# Fitting a nanobody to a small phage protein

The target is a phage protein, or possibly one domain of it. Its binding site combines a helical face, where hydrophobic and charged side chains mingle, with an adjoining loop.

Target sequence: MNIMQFKSLLKSMYEETKQNDPIVANVYIEIGWAVNRLLDNNELSPFDDYDRVEEKIMNEINWKKTHIKEC

The binder is a 121-residue nanobody that approaches mainly through its CDR2 and CDR3 loops.

Starting nanobody sequence: EVQLVESGGGLVQPGRSLTLSCAASGFTVSTLIMTWYRQAPGKQRELVAFIHKGTADYADSVKGRFTISRDNAKNSIYLQMNSLRPEDTALYYCAADDHYRDPFEPNPDYWGQGTQVTVSS

A model of the two together, with the target as the first chain:
Amino acid sequence: MNIMQFKSLLKSMYEETKQNDPIVANVYIEIGWAVNRLLDNNELSPFDDYDRVEEKIMNEINWKKTHIKEC
Amino acid sequence: EVQLVESGGGLVQPGRSLTLSCAASGFTVSTLIMTWYRQAPGKQRELVAFIHKGTADYADSVKGRFTISRDNAKNSIYLQMNSLRPEDTALYYCAADDHYRDPFEPNPDYWGQGTQVTVSS
Repeated sequence: MNIMQFKSLLKSMYEETKQNDPIVANVYIEIGWAVNRLLDNNELSPFDDYDRVEEKIMNEINWKKTHIKEC
Repeated sequence: EVQLVESGGGLVQPGRSLTLSCAASGFTVSTLIMTWYRQAPGKQRELVAFIHKGTADYADSVKGRFTISRDNAKNSIYLQMNSLRPEDTALYYCAADDHYRDPFEPNPDYWGQGTQVTVSS
């Protein structure tokens, strides 16, 4: 799937989890922002295949904003 | 008010060229991701080309034949379409994406009305 299709999937996953799993839902939000930063910086193309660029997207996530911390 | 107005469509024979234009108002084309989409009858709308800052890319089906460009002085983008084929027949849309507003929006925020390209003998 291309990057724009991946953004659509993120929206669906956020909608499915926002009521019952807000920590996971917030991870989807931060993935969406990571994709948008990479698009802005030309580090992603709308035509890129998600499977080829998954690691780049995961490395861009701002984990502090996901509120996932060590206990 | 944001507006995008496409022009340059028409009826052409296979193998010929066309240049589509998109004039923007209400924003500066260099600040947003600018794209061309097309929709053939009975088909889903598909991404054709994008330009953002100094980078452009294309769908595989049009690579080597189509070129997107930007003229900041005219606040416009263009799609040069060479070696046109009957399969390129579609309504072509100019679109702009303000990717800072929503983490999930898969569609561009702003769309033109479209310009028809018909490639036929």

Residues are numbered sequentially along each chain, not by an antibody scheme. All structures and binding effects here come from computational prediction, and none from laboratory measurement. Each mutant is made from the best design so far and compared with it.

## CDR2 and the target's loop

The nanobody mutation T55Q leaves predicted binding about the same. Thr55 in CDR2 rests against target Asn42, and the longer glutamine does likewise. Its extra reach finds no new partner, and threonine stays.

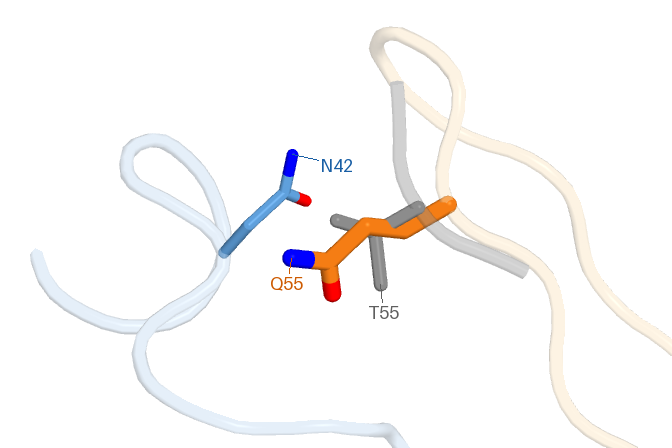
T55Q beside target Asn42, with the old side chain in gray, the new one in orange and the target in blue. Dashes in these pictures mark polar contacts in a single prediction; only those that persist from model to model count as bonds in the text.

With D57Y, computed binding goes down. Asp57 in CDR2 hydrogen-bonds to target Ser45 and touches target Phe47. The mutant cannot be placed reliably, so its contacts are unknown, though a bulky ring may be a poor substitute for a short polar group here.

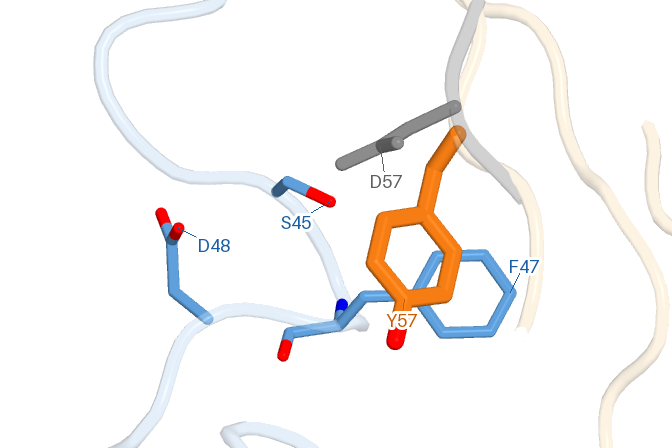
D57Y laid onto the earlier design's pose, with target Ser45, Phe47 and Asp48.

A59V makes no appreciable difference to the modelled interaction. Alanine and valine at this CDR2 position both meet target Phe47. There seems to be room for a slightly larger hydrophobic group but no reward for it, so Ala59 remains.

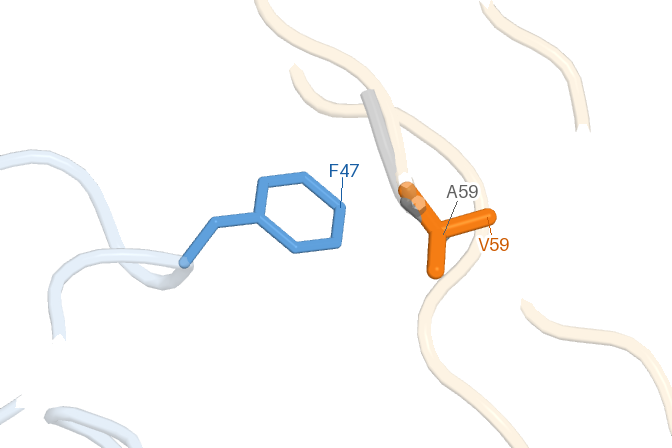
A59V next to target Phe47.

## Around target Asp40 and the neighboring loop

H99T, in CDR3, is computed to be favorable and is carried forward. Histidine lies against target Asp40 and hydrogen-bonds to it, while threonine gives up both contacts and keeps the backbone hydrogen bond to target Asn36. The contacts alone do not explain the gain, but a compact side chain may fit more easily against this helix.

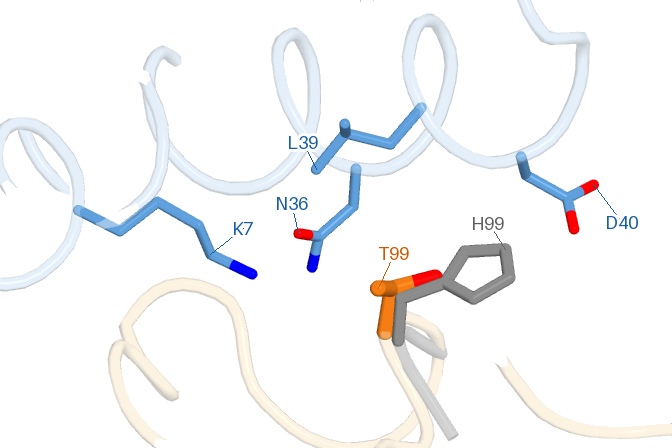
H99T with target Lys7, Asn36, Leu39 and Asp40.

Predicted binding holds steady with T55R. In the best design so far, Thr55 touches target Asn42 and hydrogen-bonds to it. Arginine also touches that residue and bonds to its backbone, apparently an even trade, and threonine is retained.

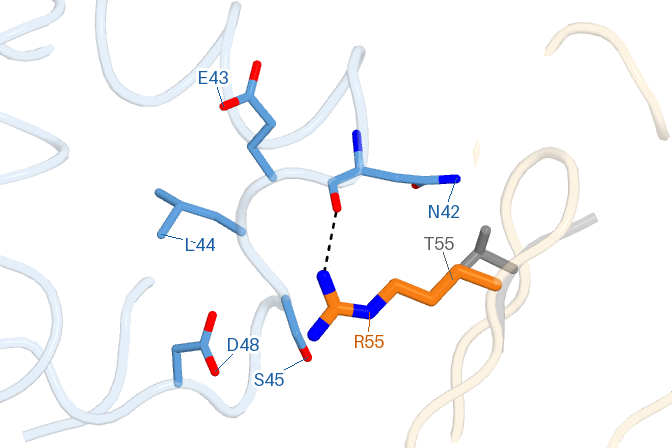
T55R alongside target Asn42, Glu43, Leu44, Ser45 and Asp48.

F50I weakens the modelled interaction. The ring of Phe50 in CDR2 spans target Ser45, Pro46 and Phe47, whereas isoleucine reaches only Pro46 and Phe47. Both side chains are hydrophobic, which suggests that the ring's broad, flat shape matters.

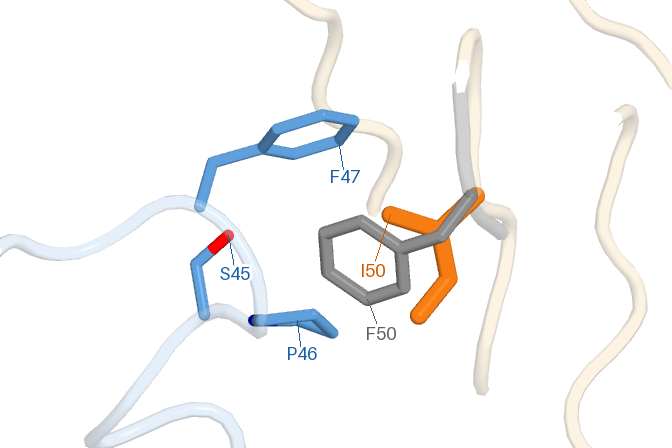
F50I facing target Ser45, Pro46 and Phe47.

The charge reversal K53E is computed to be unfavorable. Lys53 in CDR2 forms a salt bridge with target Asp40 and a hydrogen bond to its backbone. Glutamate loses both and bonds to target Asn42, and the nanobody's His52 likewise switches its hydrogen bond from Asp40 to Asn42. Replacing an attractive charge pair with two acids probably costs more than the new bonds return.

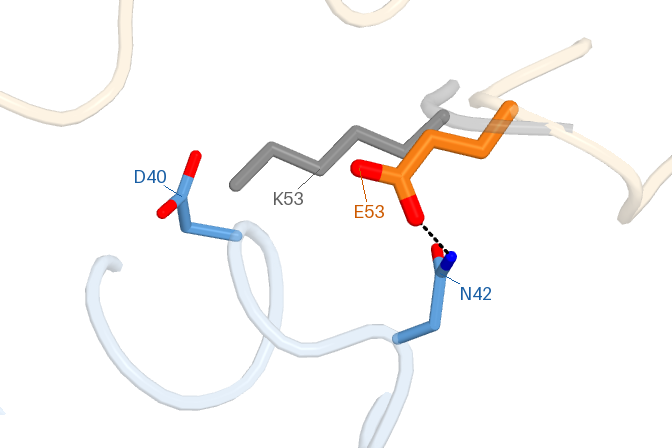
K53E near target Asp40 and Asn42.

## CDR3 against the target's helices

With E105R, predicted binding is stronger, and this mutant becomes the best design so far. Glu105 makes a backbone hydrogen bond to target Lys7, while arginine instead lies along target Lys7 and Ser8.

Elsewhere, nanobody Asp97 gains a salt bridge with Lys7, and nanobody Ile33 and Pro103 pick up target Leu39 and Ile29, respectively, although His52 and Thr55 in CDR2 lose hydrogen bonds. Removing the acid at 105 may free Lys7 to pair with Asp97, while arginine's long chain adds contact surface.

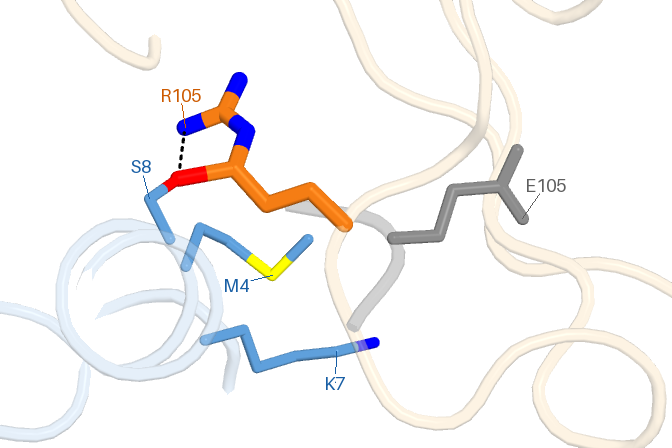
E105R with target Met4, Lys7 and Ser8.

Computed binding goes down with P103F. Pro103 nestles against target Ile29, Gly32 and Trp33, where glycine's lack of a side chain allows a close approach to the helix. Phenylalanine leaves that patch for target Asn36, and nanobody Thr99, Asp102 and Phe104 lose their backbone hydrogen bonds to the target. New contacts, including a salt bridge from nanobody Asp109 to target Lys11, apparently fail to compensate.

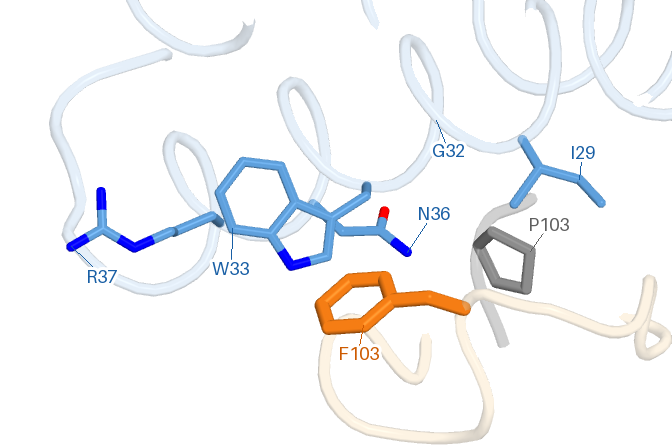
P103F among target Ile29, Gly32, Trp33, Asn36 and Arg37.

T99L gives weaker predicted binding. Leucine preserves threonine's contact and backbone hydrogen bond with target Asn36 and also reaches target Leu39 and Asp40. Farther along CDR3, however, Pro103 leaves target Ile29 and Phe104 loses its backbone bond to target Lys7. The extra bulk may nudge the loop out of its seat.

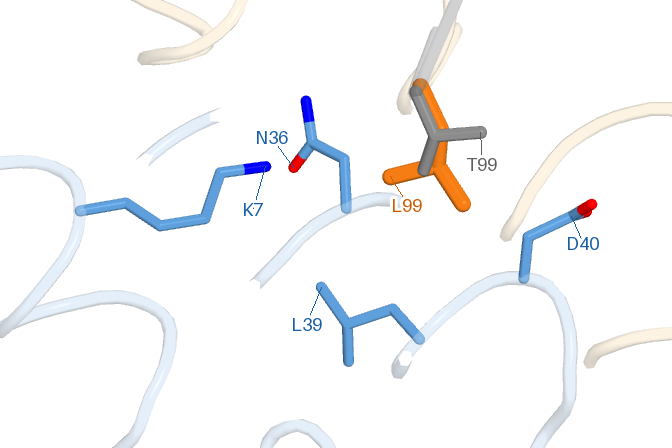
T99L with target Lys7, Asn36, Leu39 and Asp40.

P103L is computed to be unfavorable. Leucine keeps target Gly32 and reaches target Leu10, but gives up proline's contacts with Ile29 and Trp33. Nanobody Asp102 and Phe104 again lose their backbone hydrogen bonds, suggesting that proline's rigid ring shapes CDR3 in a way that hydrophobicity alone cannot.

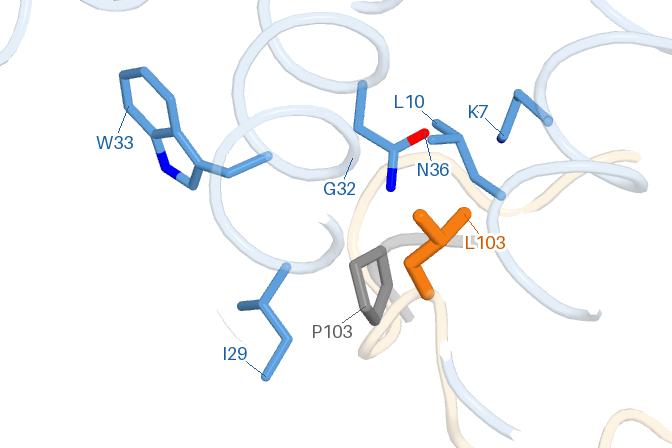
P103L amid target Lys7, Leu10, Ile29, Gly32, Trp33 and Asn36.

With D97T, the modelled interaction gets weaker. Asp97, near the start of CDR3, touches target Met4 and pairs with the positive charge of target Lys7. Neutral threonine keeps only the Met4 contact, making the missing salt bridge the likely cause.

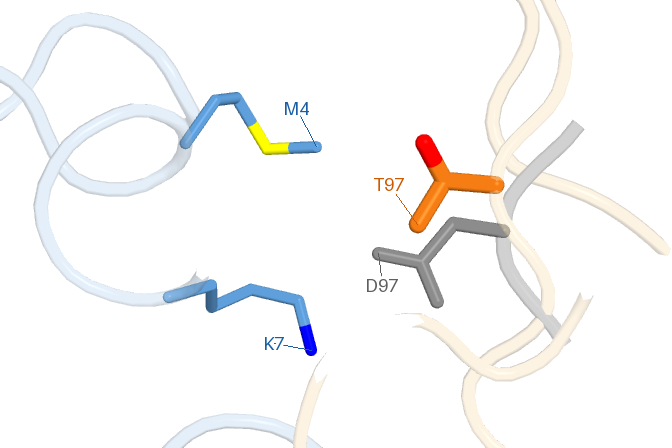
D97T beside target Met4 and Lys7.

## The loop patch and the helical face

Back in CDR2, F50W lowers computed binding. Despite its size, tryptophan contacts only target Pro46, letting go of Ser45 and Phe47. Some contacts appear elsewhere, but the losses include nanobody Asp97's salt bridge with target Lys7. The larger ring may alter how the whole nanobody sits.

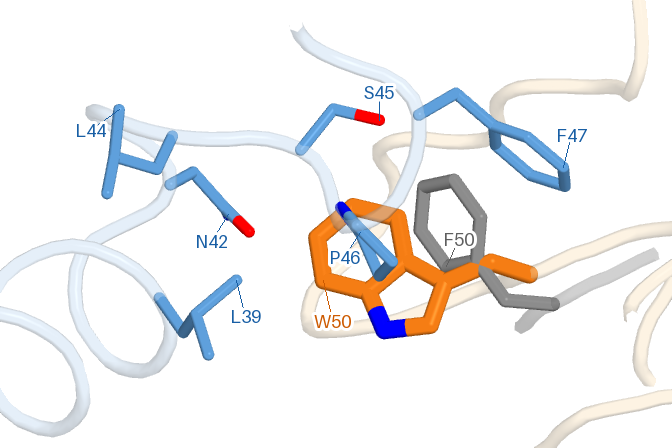
F50W with target Leu39, Asn42, Leu44, Ser45, Pro46 and Phe47.

For P103R in CDR3, predicted binding is weaker. Of proline's partners on the target, arginine retains only Trp33. The nanobody shifts position, and its Thr99 and Asp102 lose their backbone bonds to target Asn36, while new bonds form to target Ser8 and Lys11. A long, charged side chain seems ill suited to this close-fitting, largely nonpolar spot.

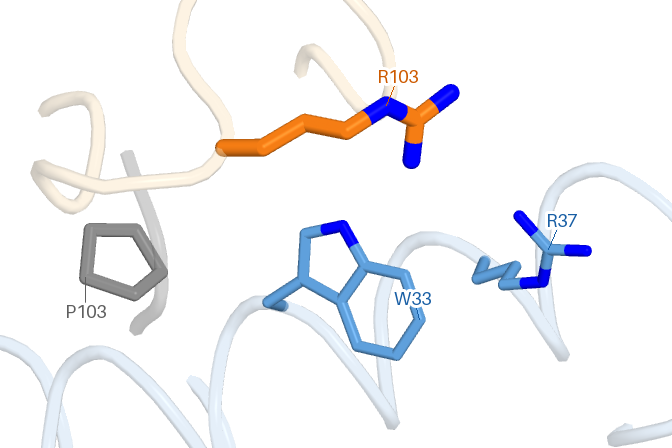
P103R near target Trp33 and Arg37, with the old binder laid onto the new pose.

D97Q is computed to be unfavorable. Glutamine still touches target Met4 but cannot form a salt bridge with target Lys7, and nanobody Thr99 loses its backbone bond to target Asn36. That two polar but neutral replacements fall short points to the charge of Asp97 as its useful feature.

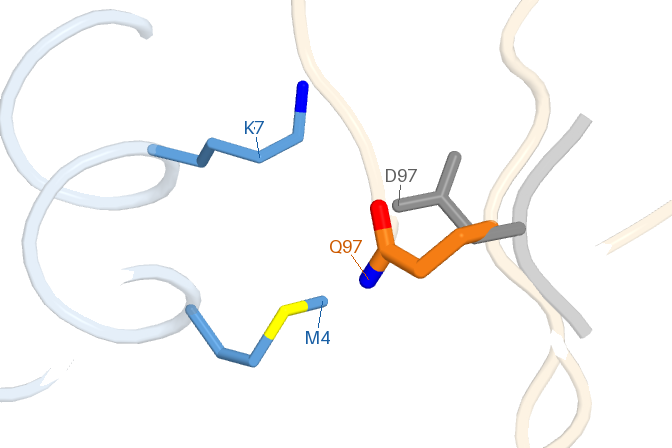
D97Q beside target Met4 and Lys7.

F50H makes the modelled interaction weaker. The smaller, more polar ring meets only Pro46 of the target's loop patch. Neighboring CDR2 residues gain hydrogen bonds, while CDR3 loses contacts with target Ile29 and Lys7. Of the side chains tried here, only phenylalanine covers target Ser45 through Phe47, which may explain its advantage.

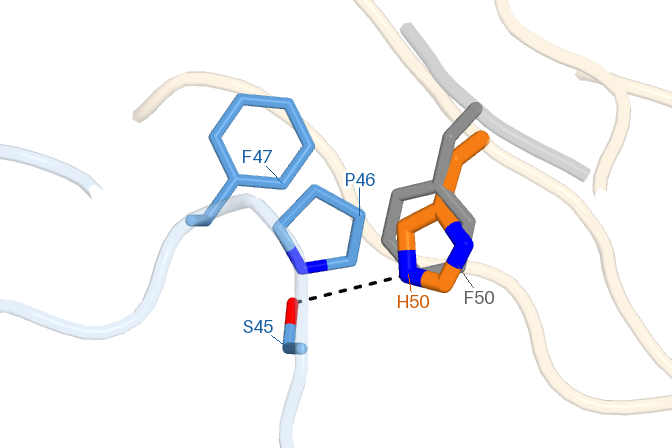
F50H facing target Ser45, Pro46 and Phe47.

With T99D, computed binding goes down sharply. Aspartate still touches target Asn36, but the backbone hydrogen bond to it disappears. Since aspartate is close to threonine in size, charge is a likelier culprit than bulk: this CDR3 position lies near target Asp40, and the two acids would repel.

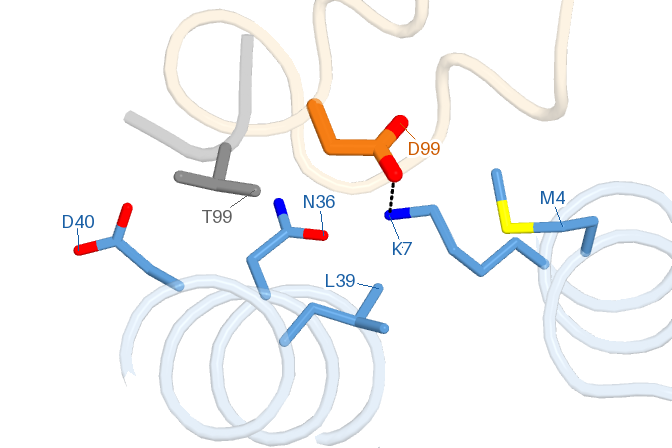
T99D with target Met4, Lys7, Asn36, Leu39 and Asp40.

## Along the target's first helix

F104S leaves predicted binding essentially unchanged. Phe104 in CDR3 fits among target Leu10, Lys11, Tyr14, Tyr28 and Ile29, with a backbone bond to Lys7, while serine touches only Tyr14. Nanobody Thr99 gains contacts with target Leu39 and Asp40, but these do not readily explain why losing the ring costs so little. Phe104 stays.

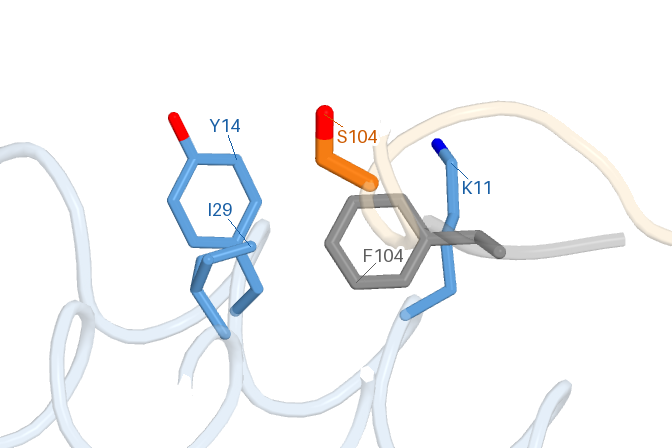
F104S near target Lys11, Tyr14 and Ile29, with the old binder laid onto the new pose.

With R105Y, the modelled interaction gets stronger, and the mutation is kept. Where arginine lies along target Lys7 and Ser8, tyrosine rests against Met4 and Lys7, and its backbone bonds to that of Ser8. Nanobody Pro106 gains contact with Ser8 and a backbone bond to target Lys11, although Phe104 loses its bond to Lys7. A neutral ring plausibly suits methionine and the hydrocarbon stem of lysine, without adding positive charge beside them.

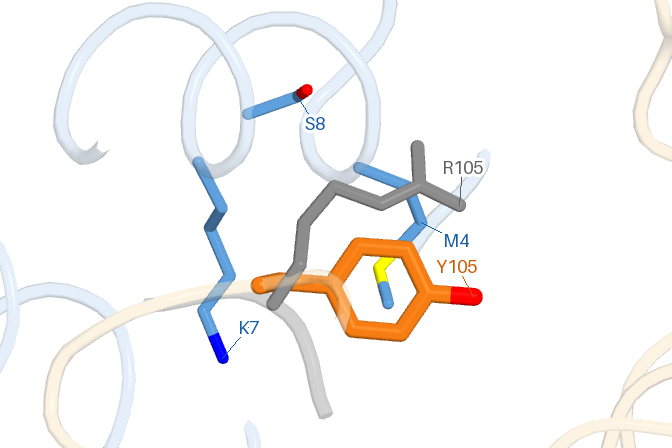
R105Y with target Met4, Lys7 and Ser8.

## The whole interface

The best design overall carries H99T and E105Y, the latter reached by way of arginine. Its predicted binding is far stronger than that of the starting nanobody, and its interface is modelled with confidence.

Final nanobody sequence: EVQLVESGGGLVQPGRSLTLSCAASGFTVSTLIMTWYRQAPGKQRELVAFIHKGTADYADSVKGRFTISRDNAKNSIYLQMNSLRPEDTALYYCAADDTYRDPFYPNPDYWGQGTQVTVSS

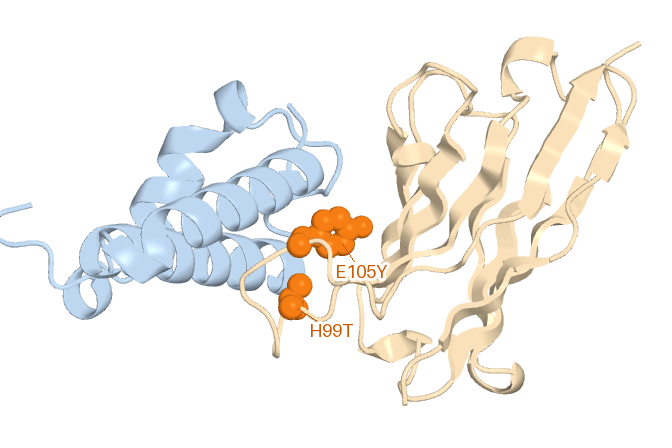
The final complex, with the target in pale blue, the nanobody in pale orange and the side chains from H99T and E105Y as orange spheres.

## What this target wants from a binder

Against the helices, the predictions favor a closely seated CDR3. That means an acid at 97 to pair with target Lys7, a small neutral threonine at 99 beside target Asn36, and proline at 103 against target Ile29, Gly32 and Trp33. At 105, near target Met4 and Lys7, tyrosine is preferred to arginine, and arginine to glutamate.

In CDR2, they favor phenylalanine at 50 across target Ser45, Pro46 and Phe47, lysine at 53 opposite target Asp40, and aspartate over tyrosine at 57. Binder positions 55 and 59 tolerate the changes tried. So does 104, a reminder that a residue with many neighbors is not necessarily indispensable.

The predictions argue against acids near target Asp40, at binder position 53 and above all at 99. They also disfavor bulk at 99, neutralizing Asp97, and replacing Phe50 or Pro103. A mutation that adds local contacts can still weaken predicted binding, so each change is best judged by what happens across the whole interface.